Nanobody substitutions against an Arm DNA-binding domain

The target is an Arm DNA-binding domain-containing protein from Salegentibacter.

Target sequence: MKLVYLQNTNNAYVLKAEVTFKFLGVSLGRRSKIFIRKYSDKKWREEKSGKLASRKEKFYLNKWLSDHQKFVEHY

Starting nanobody, numbered sequentially rather than by an antibody scheme: EVQLLESGGGLVQPGGSLRLSCAASGRTSSLQIMGWFRQAPGKGREFVATINLSGGSTYYGDSVKGRFTISRDNSKNTAYLQMNSLRAEDTAVYYCAASNPIYWPIDSAENYDYWGQGTQVTVSS

The two are predicted to dock like this:
Amino acid sequence: MKLVYLQNTNNAYVLKAEVTFKFLGVSLGRRSKIFIRKYSDKKWREEKSGKLASRKEKFYLNKWLSDHQKFVEHY
Amino acid sequence: EVQLLESGGGLVQPGGSLRLSCAASGRTSSLQIMGWFRQAPGKGREFVATINLSGGSTYYGDSVKGRFTISRDNSKNTAYLQMNSLRAEDTAVYYCAASNPIYWPIDSAENYDYWGQGTQVTVSS
Repeated sequence: MKLVYLQNTNNAYVLKAEVTFKFLGVSLGRRSKIFIRKYSDKKWREEKSGKLASRKEKFYLNKWLSDHQKFVEHY
Repeated sequence: EVQLLESGGGLVQPGGSLRLSCAASGRTSSLQIMGWFRQAPGKGREFVATINLSGGSTYYGDSVKGRFTISRDNSKNTAYLQMNSLRAEDTAVYYCAASNPIYWPIDSAENYDYWGQGTQVTVSS
């Protein structure tokens, strides 16, 4: 997964990620997903489906938020 | 549509100071990030500094850290670059840049959607 954007707005973190699909080490395509983490529930959800981020997705989302939190934090 | 206009460039002696301004106009309420890049003759654009317009958090290029300060005044849709302890190598055209959303990495020029026309800063004895 690759971070496209991350911002803090409307009492939520909004993150767009790009996912590359691979088979036998060959890239077969790319798609993007938008994830929202509201301050109120502190859970990452995919914007379109409303479903919770998978365990793998949550690992990357939390890592990226932690890495860049000082820049995106709203005071 | 957003337009950016830089001002405050000029000629200054080494060790001197200048303050650059970037006024945004048009659909400015959605802007999330504003920053500064610079370009010396024969070189590519170098990242200088950027500011998150919502929270005010800042990030600086290594070559200017400790000498330059970026700030904003959201009521005027304006970002400022205070440049202190200027050196000859700071001579460049300084460009304001802005975007919505905040694309990563934030120190890469291709991640900014809107650009000003630039203001010349010359540091010479």

All structures and binding effects here are computed predictions, and none is measured.

Design 1 makes N52Q and S54G in the binder's CDR2. N52 packs against target F71 and hydrogen-bonds to its backbone, while S54 grazes target H74. The pair makes for a worse predicted binder, with no reliable placement on the target. Glutamine may overshoot the backbone that asparagine reaches, though glycine's added flexibility could also matter.

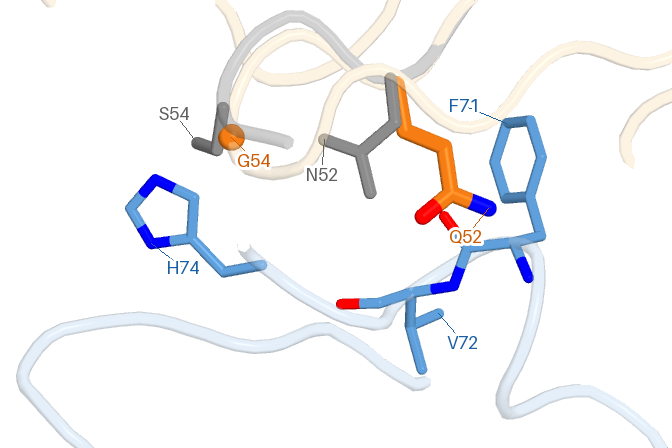
N52Q and S54G overlaid on the earlier pose near target F71, V72 and H74, with old side chains gray, new ones orange and target residues blue. Dashes in these pictures mark polar contacts in a single prediction; the text counts only contacts that most of the models share.

Design 2 makes P101L and W104A in CDR3. P101 rests on target Y5. W104 lies against target L3, Y5, L6, H68 and F71 and hydrogen-bonds to the backbones of V4 and L6. Following these substitutions, the binder is expected to bind less tightly. Its position becomes uncertain. Losing the large ring that bridges the target's strand and helix is a plausible cause, although P101L is not tested separately.

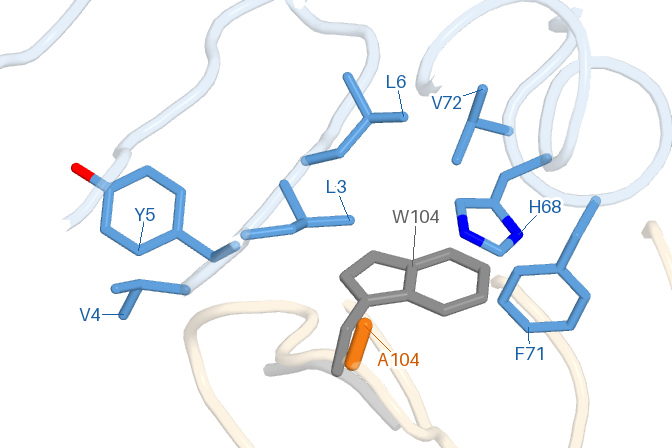
W104A overlaid on the earlier pose, with target L3, Y5, L6, H68 and F71.

Design 3 tries Y103K in CDR3, where the tyrosine packs against V4 and Y5 of the target's strand. Modelled binding rises, and this becomes the baseline. The lysine only brushes those residues, so the contacts do not explain the gain. A flexible, charged side chain may simply suit this spot better than a ring.

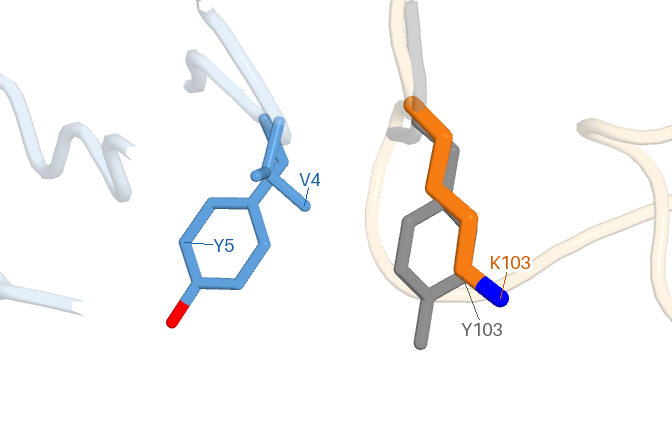
Y103K beside target V4 and Y5.

Design 4 combines I51Y, at a CDR2 residue that scarcely reaches target F71, with W104S, at the tryptophan spanning strand and helix. Under these substitutions, predicted affinity goes down sharply, and no dependable complex emerges. Small, polar serine cannot replace the tryptophan's nonpolar surface, and a bulky tyrosine may also disturb CDR2.

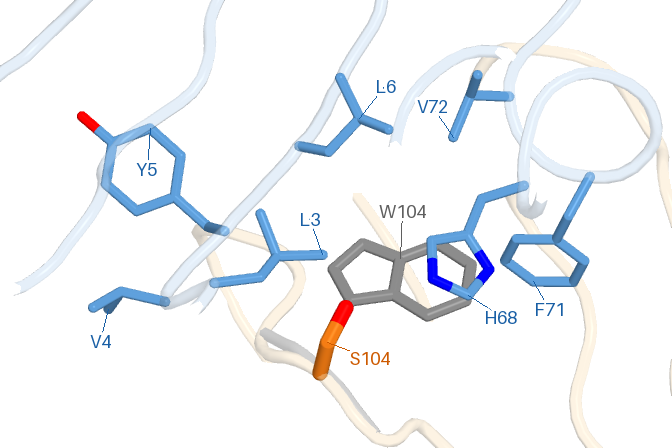
W104S overlaid on the earlier pose, with target L3, Y5, L6, H68 and F71.

Design 5 makes Y59D in CDR2 and I102F in CDR3. Both original residues pack against target F71, and the I102 backbone also hydrogen-bonds to target L6 and Q7. This variant is predicted to bind much less tightly than the baseline, and its contacts cannot be trusted. A charge near the F71 ring could be costly, as could crowding by phenylalanine.

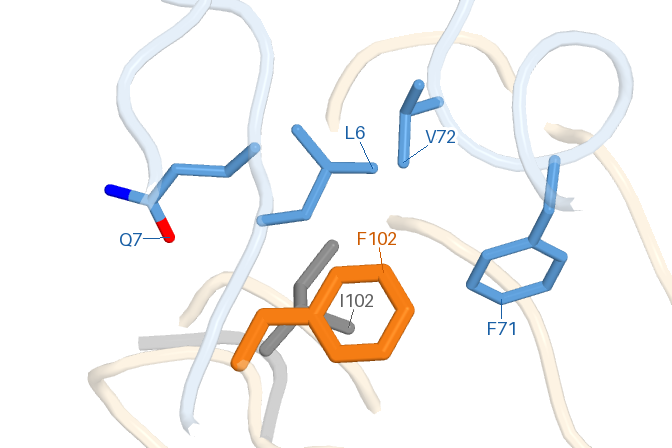
I102F overlaid on the earlier pose, with target L6, Q7 and F71.

Design 6 changes only I106, a CDR3 residue lying against target F71. Carrying I106M, the binder is expected to be far weaker than the baseline. The model cannot settle on a binding position. Methionine is still hydrophobic, so its greater length or flexibility may fit poorly in this particular interface.

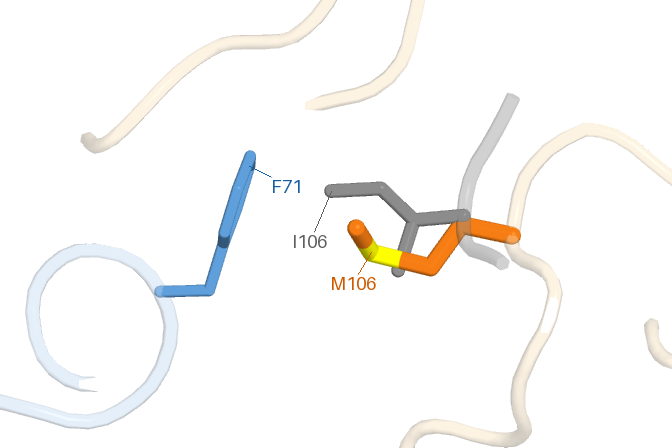
I106M next to target F71.

Design 7 makes I102L alone, at the residue that touches target F71 and bonds through its backbone to L6 and Q7. This makes for a much worse predicted binder, without a trustworthy pose. Leucine matches isoleucine in size but branches farther from the backbone. Isoleucine's branching favors an extended chain, which may help hold the loop against the target.

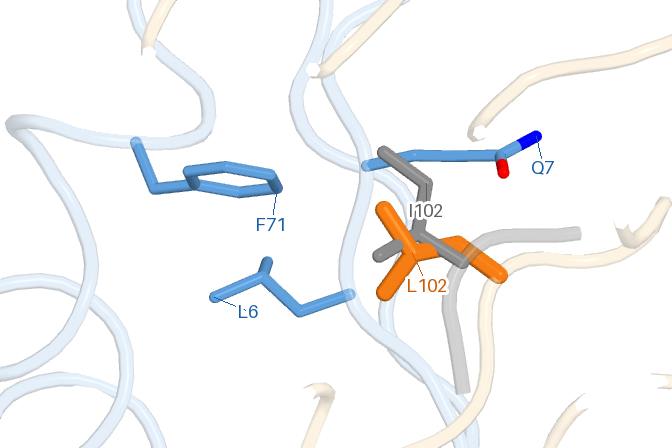
I102L overlaid on the earlier pose, with target L6, Q7 and F71.

Design 8 pairs S57Y in CDR2 with P101I in CDR3. S57 hydrogen-bonds to the backbone of target K70 and touches F71, while P101 sits on target Y5. Following the two changes, the binder is expected to hold the target less tightly. The docking is uncertain. Tyrosine probably cannot reproduce serine's short hydrogen bond, but neither substitution is isolated.

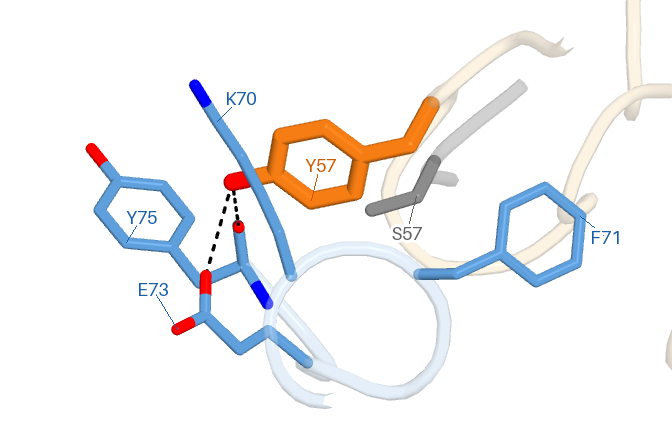
S57Y with target K70, F71, E73 and Y75.

Design 9 tries S54N and G56R in CDR2. In the baseline, S54 packs against target H74, and G56 has no consistent partner. Binding rises in the model, and both substitutions join K103 in the baseline. N54 hydrogen-bonds to the backbones of target E73 and Y75, while R56 lies against Y75 and bonds to its backbone. These longer polar side chains appear to secure the target's tail, though their shares of the gain are unknown.

The rest of the interface shifts too. Binder N52 gains a bond to the target's K70 backbone, W104 gains one to H68, and P101 reaches Q7. Binder T50 and Y59 leave target F71, and I102 loses its bond to Q7.

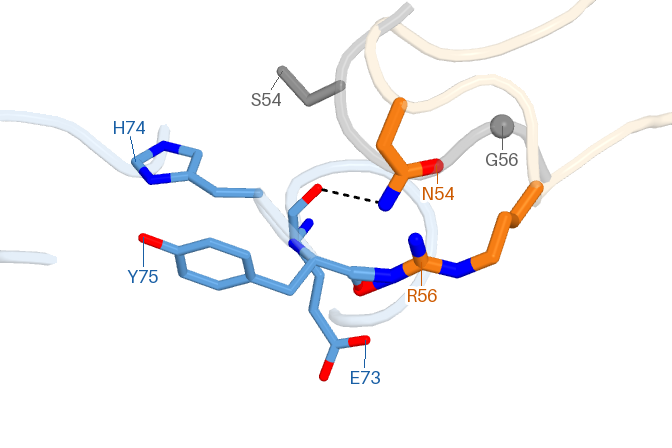
S54N and G56R near target E73, H74 and Y75, with the old binder overlaid on the new pose.

Design 10 makes S57Y and T58Q in CDR2. S57 bonds to the target's K70 backbone and touches F71, which T58 only skims. Under this pair, computed affinity goes down. Y57 packs against K70 and F71 without the hydrogen bond, and Q58 finds no lasting contact. Binder Y59 regains target F71, but I33 loses it, and N52 loses its bond to K70. The added packing seems a poor trade for bonds at the end of the helix.

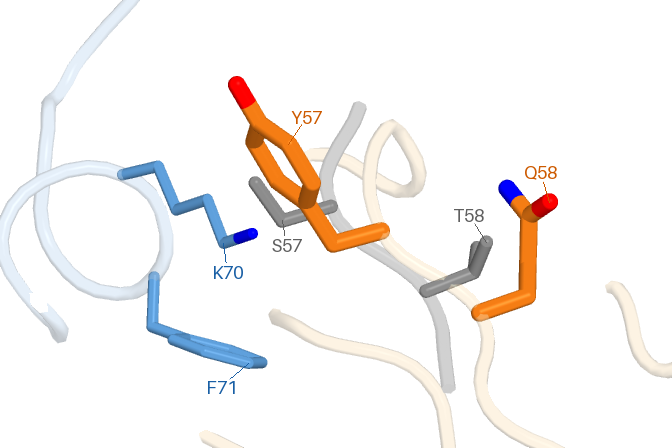
S57Y and T58Q beside target K70 and F71.

Design 11 makes N52Y and W104F. N52 bonds to the backbones of target K70 and F71, while W104 spans strand and helix and bonds to target H68. The variant is predicted to bind far less tightly than the baseline, with no credible placement. Phenylalanine is smaller than tryptophan and lacks its ring NH, and tyrosine replaces a compact amide with bulk. Either could be responsible.

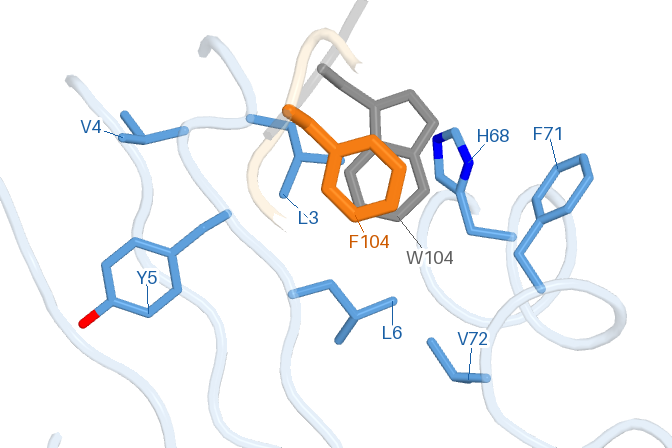
W104F among target L3, Y5, L6, H68 and F71.

Design 12 makes K103Y and A109L in CDR3. K103 lightly touches target V4 and Y5, and A109 has no regular contact. Carrying both, the binder is expected to be much weaker than the baseline. Y103 packs against target Y5, L109 stays unengaged, and binder W104 loses target F71. Tyrosine may pull the loop out of position, consistent with design 3, although A109L could act indirectly.

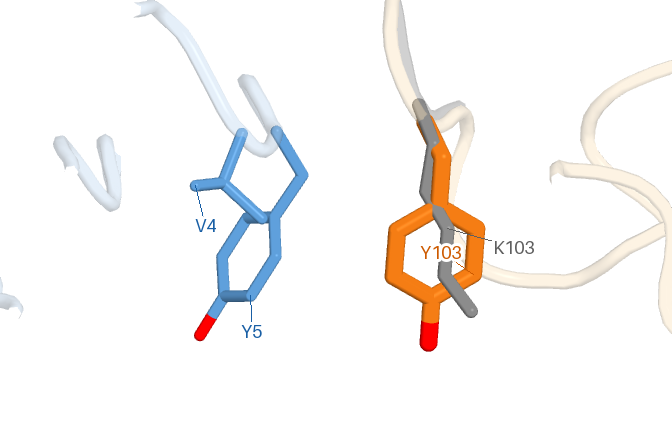
K103Y beside target V4 and Y5.

Design 13 repeats I102L on the current baseline, where I102 packs against target F71 without its earlier hydrogen bonds. The substitution makes for a far worse predicted binder, again with an unresolved position. The same result in two backgrounds suggests that side-chain shape matters here, beyond hydrophobicity.

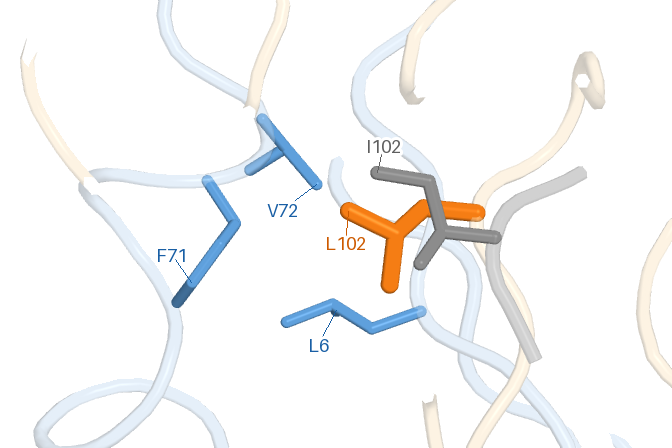
I102L with target L6, F71 and V72.

Design 14 combines N52K with I102L. Both original residues touch target F71, and N52 bonds to the K70 and F71 backbones. Following these substitutions, the binder is expected to bind much less tightly, and no convincing complex forms. I102L alone already gives a large predicted loss, so this says little about lysine except that it offers no rescue.

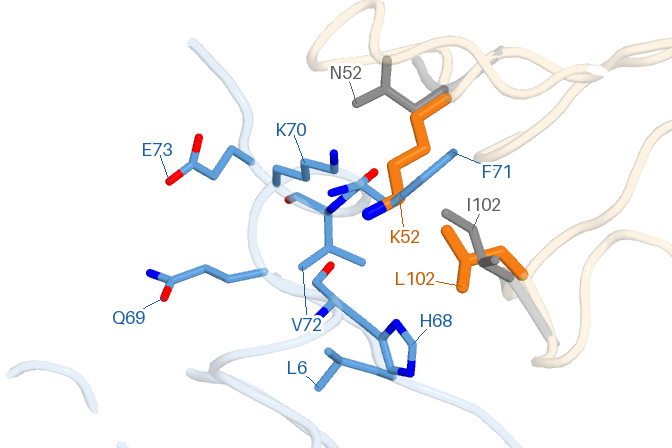
N52K and I102L overlaid on the earlier pose, with target L6, K70 and F71.

Design 15 tries P101I and I106M in CDR3. P101 rests on target Y5 and Q7, and I106 on target F71. Modelled binding rises, and the pair enters the baseline. I101 and M106 keep the same partners, while binder I33 loses target F71, so the contacts offer no clear explanation. I106M alone was strongly unfavorable in design 6, and P101I was part of the weaker design 8. The two may accommodate each other, or may depend on the CDR2 changes from design 9.

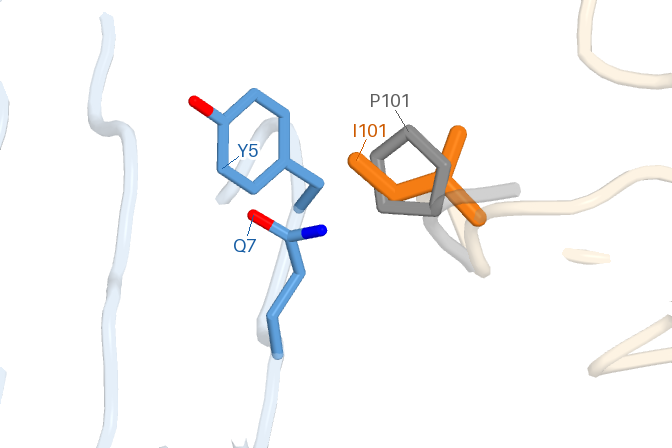
P101I against target Y5 and Q7.

Design 16 makes R56K in CDR2, where the arginine lies against target Y75 and bonds to its backbone. Under R56K, predicted affinity holds about steady, and the baseline keeps arginine. Lysine retains the packing but loses the hydrogen bond, suggesting that a long, positively charged side chain is enough here.

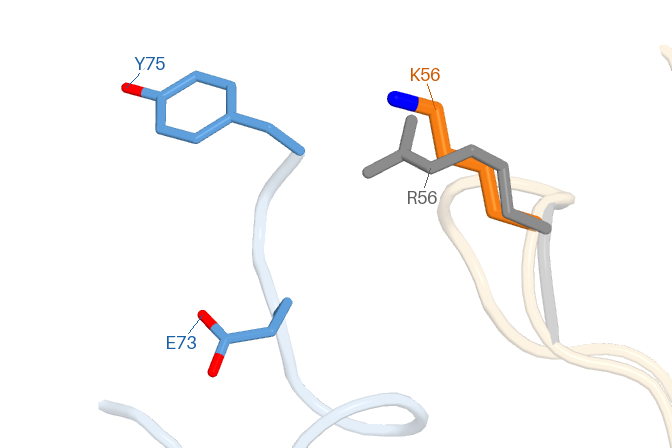
R56K near target E73 and Y75.

The best overall is design 15, which carries S54N, G56R, P101I, Y103K and I106M. It is predicted to bind far better than the starting nanobody, with a confidently modelled interface.

Final sequence: EVQLLESGGGLVQPGGSLRLSCAASGRTSSLQIMGWFRQAPGKGREFVATINLNGRSTYYGDSVKGRFTISRDNSKNTAYLQMNSLRAEDTAVYYCAASNIIKWPMDSAENYDYWGQGTQVTVSS

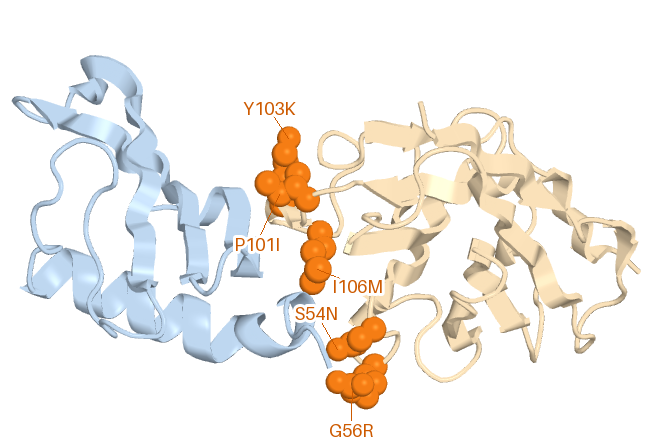
The whole final complex, with the target pale blue, the binder pale orange and side chains that differ from the start as orange spheres.

The predictions favor a binder that surrounds target F71 with nonpolar side chains and reaches the neighboring strand. Binder W104 has the broadest contacts, covering target L3, Y5, L6, H68 and F71 and pairing with the V4 backbone. Isoleucine is preferred at binder position 102, and lysine over tyrosine at 103. I101 on target Y5 and Q7 and M106 on F71 are favored as a pair, in the presence of N54 and R56.

At the end of the target's helix and along its tail, the predictions favor polar side chains that bond to the backbone: binder N52 and S57 at target K70 and F71, and binder N54 at E73 and Y75. Either arginine or lysine suits position 56, against target Y75. They disfavor leucine at 102 and, in the earlier background, methionine at 106 alone. Shrinking W104, replacing N52 and putting tyrosine at 57 also look best avoided, although each is tested only alongside another substitution.